A glutamate on a strand of the multifunctional methyltransferase subunit TRM112 was the focus of this site, contacted by both chains of the starting antibody Fv. All structures and binding effects described here were computed, so however plausible they seem, they remain unmeasured predictions.

Target sequence: MVRLITHNMLACHVKNCTKDNFPLVFSEVELVERPAPINPDFIKRFLPKLDWKALVDTARSLGDTSLPDTMPENWTDEEIQALHHVLFELHVEEGIMTCRGCGHAYPVANGIPNMLLAEHEVGR

Starting Fv: VH: QVQLVQSGAEVKKPGASVKVSCKASGYTFTYFVIHWVRQAPGQGLEWMGRIHPGSGYTKYAPRLQDRVTMTRDTSTSTVYMELSSLRSEDTAVYYCARLDPETDNIYWGQGTTVTVSS VL: DVVMTQSPLSLPVTLGQPASISCKSSQSFDSSRGQAHLHWFQQRPGQSPRRLIYKASNRFSGVPDRFSGSGSGTDFTLKISRVEAEDVGVYYCMQGLKSPVTFGQGTRLEIK

Co-folded model of the target and the binder:
């Protein structure tokens, strides 16, 4: 299942694709919302690992506008709940993730991103 | 330069099937989604579905999913769209296209006229 | 499905005059970067659709600067500042953010 916490760590891995290779951009999505248990302590520990701008841009493109443009310094309960919802409760079940740099498309089917390159695409 | 070159016009009877080809050149075939779009005479554009040639994954428009099949042959850089159980309302020009939403790389094939008549 | 509604459906225009075409979507698909995931195509008589505007306001290479796009949220506009004879055709908006890909009904531009 592609959640935005996972998406925030995915970049294009086509050989020599180093410019504009992150974040991958969703298109033709089928989005499903599923409840998940909140863990505020985990969320706070995970904050330094997030690319905040990529997360906000992606969430907004999927229709979730609850996150502020800049990461809060002092988190309210409402802000933690919004981040939890965006990271863990938005699931891309179907769609395409596209590299802005080279245009390579990575399909998502049944919640699983296909990040594997075909044999002729990999420098083996 | 990117090109999408389609197979020639077809005339079919109701109940038959048609298979249209779209040969891609000028780019890495397996990297980019190919869409199929049709246009009935005097009508607008209707999205039929897409195929990702690298994986073979497809998604079809719900109204057509029971009758449409999209495939590809990576050795010839060609995608195929097959529409079965043809009806007169399937008379249209059928286009393959790259419709990349995040880059300016949008390309249309020349179209294939399919006529369904008794 | 995201419904794309164009108006007008028929647009007769005098040569040299401006033209304006509206596209409204049933759902918003703006990004925080201010770019909307809405595209415009031109289809001249007897031809395949031709790329015109991507992401609401960006002209494709080779598109004359008399074409411009604007809008956000659910409301988008294509403008032609001075209509020329070669601009005759049907104009479509399209979204590809949400599955399935959907098009507007088309706006037929004609010279009076």
């Amino acid at each position: 299942m592609v959640r935005l916490i996972t998406h925030n760590m995915l970049a294009c891995h086509v050989k020599n694709c180093t410019k504009d290779n992150f974040p991958l951009v969703f298109s033709e999505v089928e989005l499903v919302e599923r409840p998940a248990p909140i863990n505020p302590d985990f969320i706070k520990r995970f904050l330094p690992k997030l690319d905040w701008k990529a997360l906000v841009d992606t969430a907004r493109s999927l229709g979730d506008t609850s996150l502020p443009d800049t990461m809060p310094e002092n988190w309210t309960d409402e802000e933690i709940q919004a981040l939890h919802h965006v990271l863990f409760e938005l699931h891309v079940e179907e769609g395409i993730m596209t590299c802005r740099g080279c245009g390579h498309a990575y399909p998502v089917a049944n919640g699983i991103p296909n990040m594997l390159l075909a044999e002729h695409e990999v420098g083996r | 330069q990117v090109q999408l070159v389609q197979s020639g016009a077809e005339v079919k009877k109701p109940g038959a099937s048609v298979k249209v080809s779209c040969k891609a050149s000028g780019y890495t075939f397996t990297y980019f989604v190919i869409h199929w779009v049709r246009q009935a005479p005097g009508q607008g554009l209707e999205w039929m579905g897409r195929i990702h040639p690298g994986s073979g994954y497809t998604k079809y428009a719900p109204r057509l999913q029971d009758r449409v099949t999209m495939t590809r042959d990576t050795s010839t850089s060609t995608v195929y769209m097959e529409l079965s159980s043809l009806r007169s309302e399937d008379t249209a020009v059928y286009y393959c296209a790259r419709l990349d939403p995040e880059t300016d790389n949008i390309y249309w094939g020349q179209g294939t006229t399919v006529t369904v008549s008794s | 499905d995201v419904v794309m509604t164009q108006s007008p459906l028929s647009l007769p225009v005098t040569l040299g005059q401006p033209a304006s075409i509206s596209c409204k979507s049933s759902q918003s698909f703006d990004s925080s970067r201010g770019q909307a995931h809405l595209h415009w195509f031109q289809q001249r008589p007897g031809q395949s659709p031709r790329r015109l505007i991507y992401k609401a306001s960006n002209r494709f290479s080779g598109v004359p600067d008399r074409f411009s796009g604007s809008g956000s949220g659910t409301d988008f506009t294509l403008k032609i500042s001075r209509v020329e004879a070669e601009d005759v055709g049907v104009y479509y908006c399209m979204q590809g953010l949400k599955s399935p890909v959907t098009f507007g009904q088309g706006t037929r531009l004609e010279i009076k």

The prefixes H: and L: mark heavy- and light-chain residues, target residues have no prefix, and numbering is sequential along each chain. Initially, that glutamate, E28, met H:H35, H:R50 and CDR-L3, while CDR-H1 and CDR-H2 covered I96 and the stretch from G103 to A109.

## Design 1: H:Y57F and L:G96N

Together, H:Y57F and L:G96N were predicted to strengthen binding greatly, and the pair became the current lead. The CDR-H2 ring still rested on P107 and A109, a nonpolar patch suited to phenylalanine, and L:N96 in CDR-L3 kept the backbone hydrogen bond to E28. H:T30 lost its bond to E121. These contacts did not explain the gain, and neither substitution was tested alone.

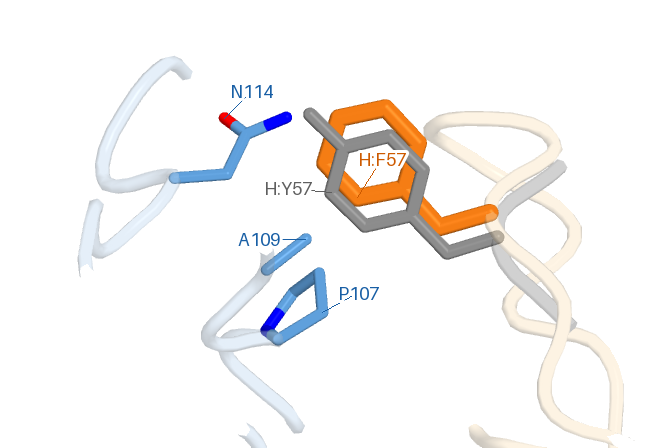
H:Y57F, with the old side chain gray, the new one orange, and target residues P107, A109 and N114 blue. Each close-up shows one of several predicted models, with close polar atoms joined by dashes; only those that persist from model to model count as bonds in the text.

## Design 2: L:L97M

L:L97M in CDR-L3 was predicted to weaken binding. Methionine preserved the backbone bonds to E28 and V29 and added packing against F26, V29, S61 and L62. Ordering its flexible side chain may have cost more than that packing returned.

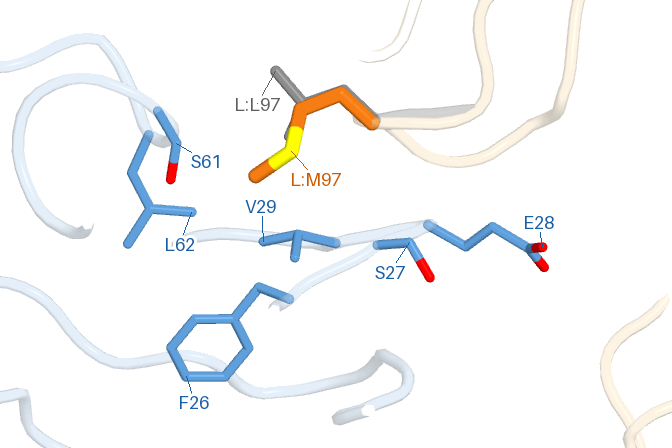
L:L97M beside F26, E28, V29, S61 and L62.

## Design 3: H:Y31H

Predicted binding was essentially unchanged by H:Y31H in CDR-H1, and tyrosine stayed. Histidine retained the H104 contact and the backbone bond to A105 but gave up V14, suggesting that packing there contributed little.

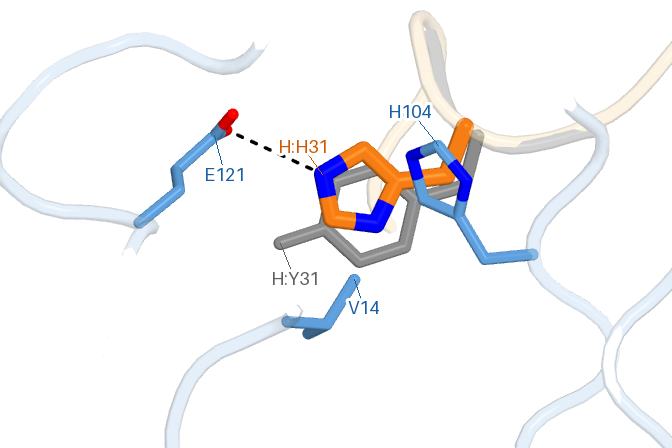
H:Y31H near V14, H104 and E121.

## Design 4: H:E102Y

H:E102Y in CDR-H3 left predicted binding about level and was not kept. Both side chains lay against V25, and neighbouring H:P101 gained contact with T98. The negative charge appeared dispensable.

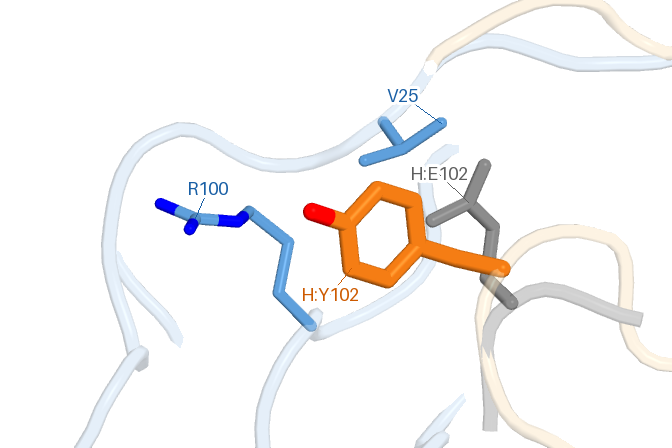
H:E102Y with V25 and R100.

## Design 5: H:Y31W and L:H37Q

Combining H:Y31W with L:H37Q was predicted to weaken binding. Tryptophan kept tyrosine's contacts and added a hydrogen bond to E121, while glutamine in CDR-L1, like histidine, only grazed V25 and F26. The contacts offered no clear cause, and either substitution could have been responsible.

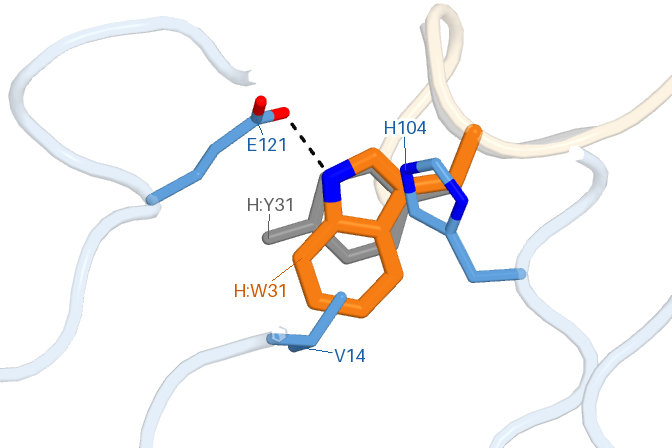
H:Y31W beside V14, H104 and E121.

## Design 6: L:R33V

With L:R33V in CDR-L1, binding was predicted to weaken. Arginine had formed salt bridges with D57 and D69, despite the nearby positive charges of K53 and R60. The Fv now sat differently, with valine against L31, G63 and D64, so the bridges had probably helped fix its orientation.

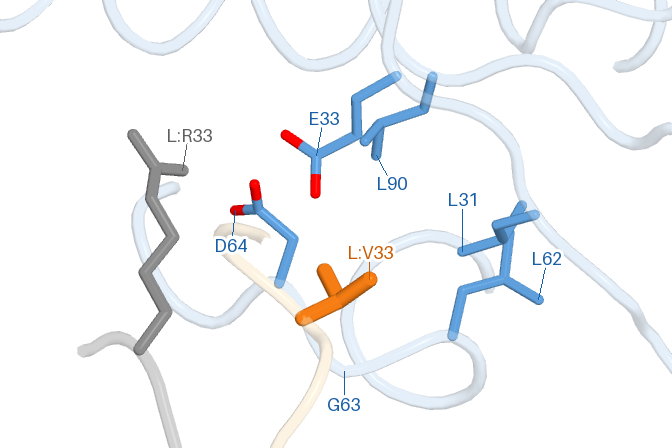
L:R33V near L31, G63 and D64, with the old binder laid onto the new pose.

## Design 7: H:Y31G

H:Y31G was predicted to strengthen binding and joined the current lead. Glycine gave up the ring's packing on V14 and H104, kept the A105 bond, and hydrogen-bonded to E121 through its backbone. Nearby, H:T28 reached E121, and H:T30 contacted A118 and bonded to H120. Removing the side chain apparently let CDR-H1 settle against the target's C-terminal segment.

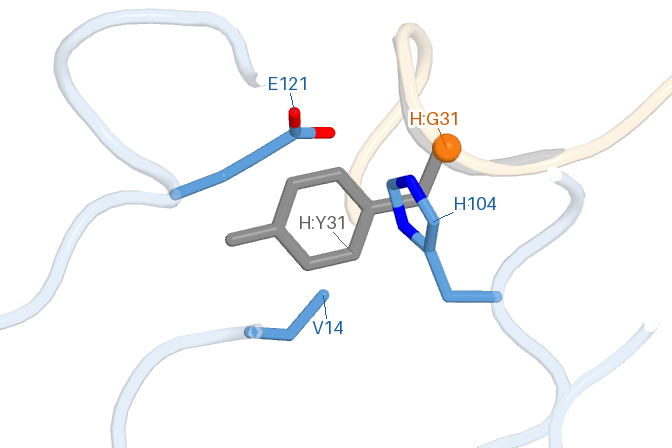
H:Y31G with V14, H104 and E121.

## Design 8: H:G31R and H:S55R

The pair H:G31R and H:S55R was predicted to weaken binding. H:R31 engaged H104 and E121, but the backbone bond to E121 disappeared, as did packing of H:T28 on E121, H:T30 on A118 and L:S99 on E30. In CDR-H2, H:R55 was as peripheral as serine had been. Disturbance of CDR-H1 seemed the likelier cause, though the substitutions were not separated.

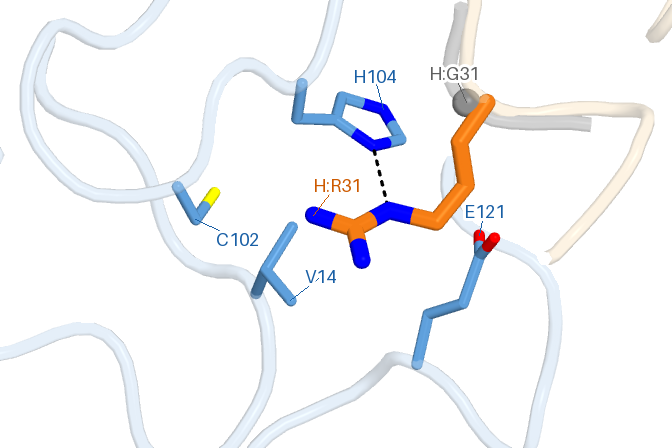
H:G31R among V14, C102, H104 and E121.

## Design 9: L:D30S

L:D30S in CDR-L1 made no appreciable difference to predicted binding, so aspartate remained. It had only skimmed R60 and S61, whereas serine hydrogen-bonded to the R60 backbone. That bond may simply have replaced one to water.

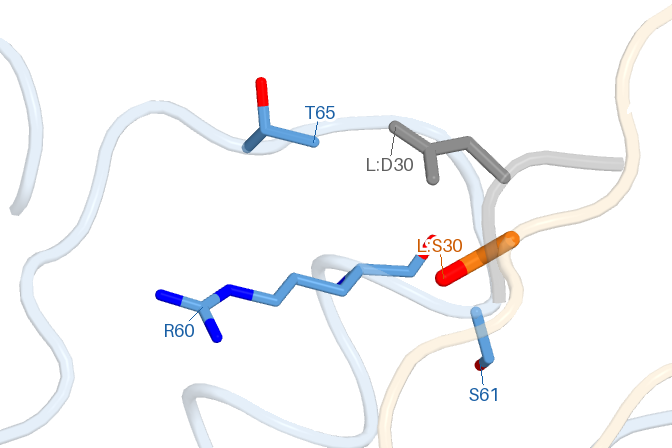
L:D30S near R60, S61 and T65.

## Design 10: H:V33I

Binding was predicted to hold steady with H:V33I in CDR-H1, which was not carried forward. Isoleucine kept the I96 contact and extended to A105. Elsewhere, L:K98 gained V29 and L:S99 lost E30. This nonpolar spot seemed to accept either branched side chain.

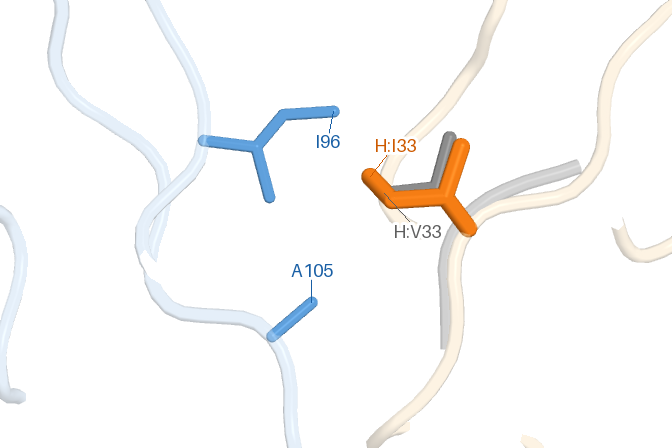
H:V33I beside I96 and A105.

## Design 11: L:H37D

L:H37D was predicted to weaken binding. In the current lead, histidine hydrogen-bonded to the F26 backbone. Aspartate made no lasting target contact, and L:S99 also left E30. A carboxylate cannot normally donate a hydrogen bond and may have been unwelcome near this acidic strand.

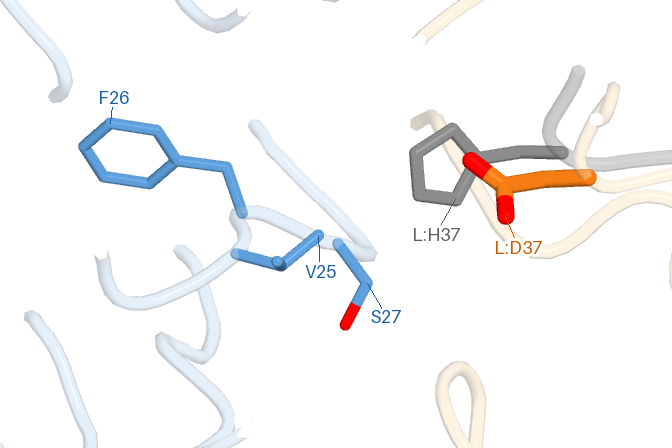
L:H37D alongside V25, F26 and S27.

## Design 12: L:N96Y and L:V101H

Introducing L:N96Y and L:V101H was predicted to weaken binding severely. Both CDR-L3 positions had contacted E28, asparagine through its backbone and valine by packing. No reliable pose emerged, so crowding of E28 by the larger rings was only a possible explanation.

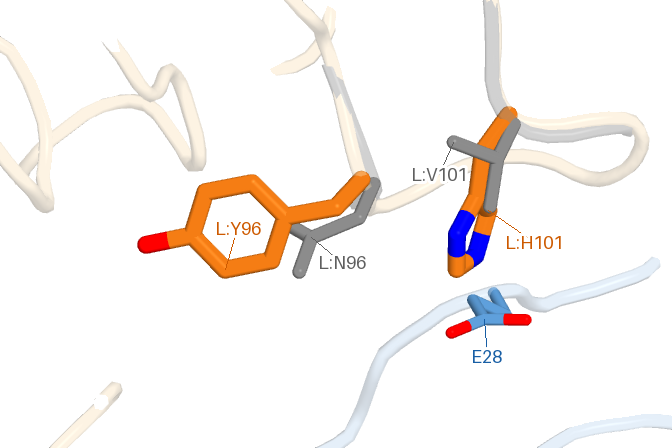
L:N96Y and L:V101H around E28, with the variant laid onto the earlier design's pose.

## Design 13: H:G31N

Predicted binding weakened with H:G31N. Asparagine kept the A105 bond and hydrogen-bonded to H104 and E121, while H:T103 gained R100 and G103. However, H:T28 and H:T30 lost their hold on E121, A118 and H120, which was presumably worth more than the additions.

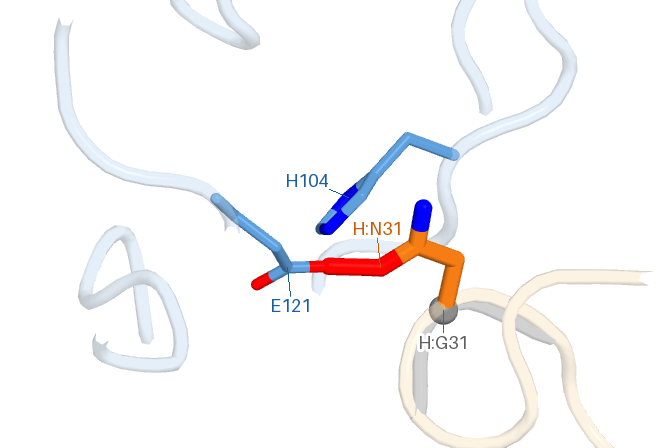
H:G31N with H104 and E121.

## Design 14: H:G31F

H:G31F was predicted to weaken binding sharply. The pose changed, and phenylalanine lay against R100, C102 and G103 without glycine's bonds to A105 and E121. A ring probably could not fit the closely seated loop, although bulk alone did not explain the shift, since tyrosine had earlier kept the A105 bond.

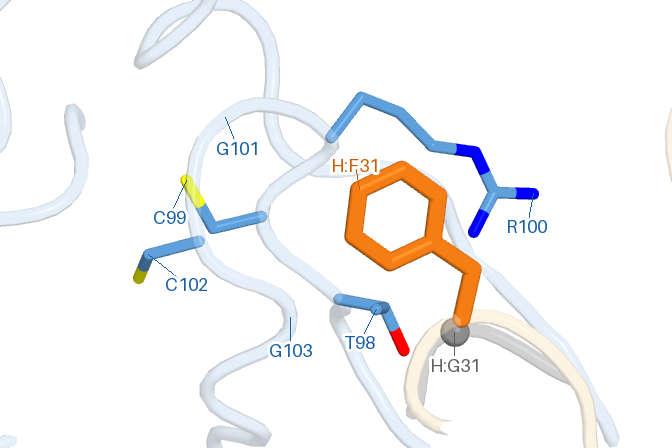
H:G31F near R100, C102 and G103, with the old binder laid onto the new pose.

## Design 15: L:S32K and L:V101N

L:S32K with L:V101N was predicted to weaken binding greatly. In CDR-L1, serine had brushed R60, and lysine found no stable partner. L:N101 still touched E28 and added a hydrogen bond to it, but packing was lost between H:R50 and E28, H:T30 and A118, and H:P101 and S27. Asparagine may have disturbed the arrangement around E28, or R60 may have repelled lysine; the design could not distinguish these.

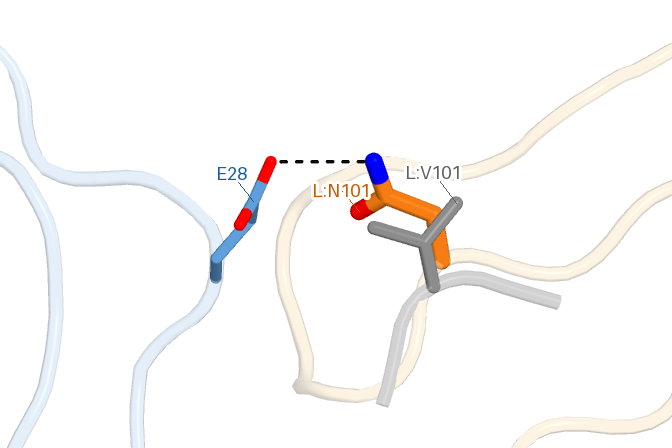
L:V101N beside E28.

## Design 16: H:P101F

H:P101F in CDR-H3 was predicted to strengthen binding and entered the current lead. Proline had rested on S27 and T98, whereas phenylalanine made no persistent target contact. H:T103 gained C102 and L:H37 gained S27, while L:S99 lost E30. The benefit was probably indirect, perhaps from freeing the loop of proline's backbone constraint.

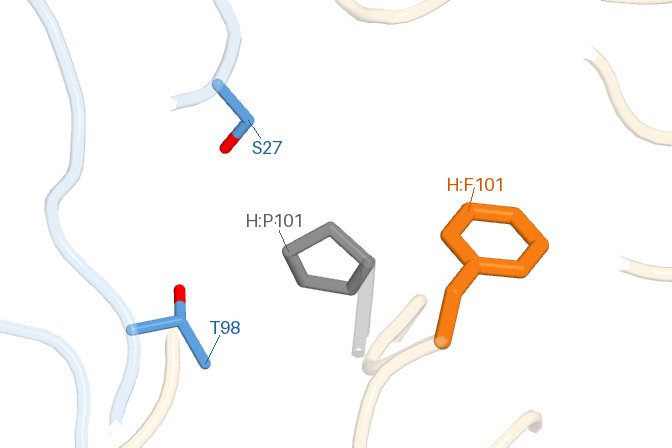
H:P101F with S27 and T98.

## The final lead and the site's preferences

Design 16 was the best overall. It carried H:Y31G, H:Y57F, H:P101F and L:G96N, and was predicted to bind far more strongly than the start, with a confidently modelled interface.

Final Fv: VH: QVQLVQSGAEVKKPGASVKVSCKASGYTFTGFVIHWVRQAPGQGLEWMGRIHPGSGFTKYAPRLQDRVTMTRDTSTSTVYMELSSLRSEDTAVYYCARLDFETDNIYWGQGTTVTVSS VL: DVVMTQSPLSLPVTLGQPASISCKSSQSFDSSRGQAHLHWFQQRPGQSPRRLIYKASNRFSGVPDRFSGSGSGTDFTLKISRVEAEDVGVYYCMQNLKSPVTFGQGTRLEIK

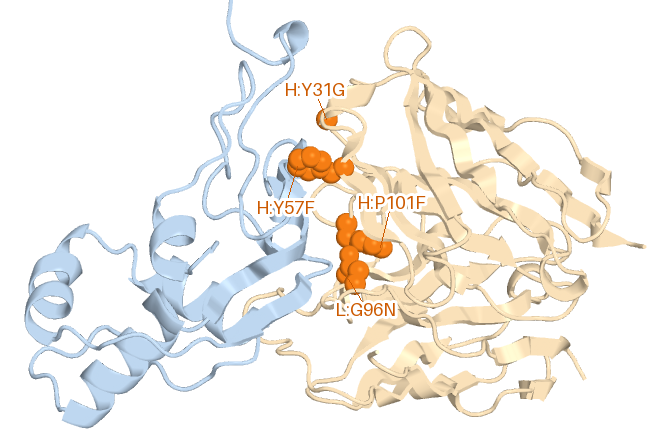
The final complex, with the target pale blue, the binder pale orange, and side chains that differ from the start as orange spheres.

The predictions favored a binder that held two target strands by their backbones. L:N96, L:L97 and L:S99 paired with E28 and V29, and L:H37 bonded to F26, while H:G31 and H:H52 bonded to A105. Positive side chains met the target's acids: H:R50 at E28, H:K59 at E30, and L:R33 at D57 and D69, though only the last was varied. Nonpolar surfaces took valine or isoleucine at H:33 against I96, and an aromatic ring at H:57 against P107 and A109.

Glycine was preferred at H:31, apparently letting H:T28 and H:T30 reach A118, H120 and E121. Phenylalanine outperformed proline at H:101, and leucine outperformed methionine at L:97. The predictions argued against restoring a side chain at H:31, replacing L:R33 with valine, or placing aspartate at L:37. Valine remained the safest choice at L:101, although its polar replacements were tested only in pairs. Added contacts alone were a poor guide to predicted binding, especially when neighbouring residues lost theirs.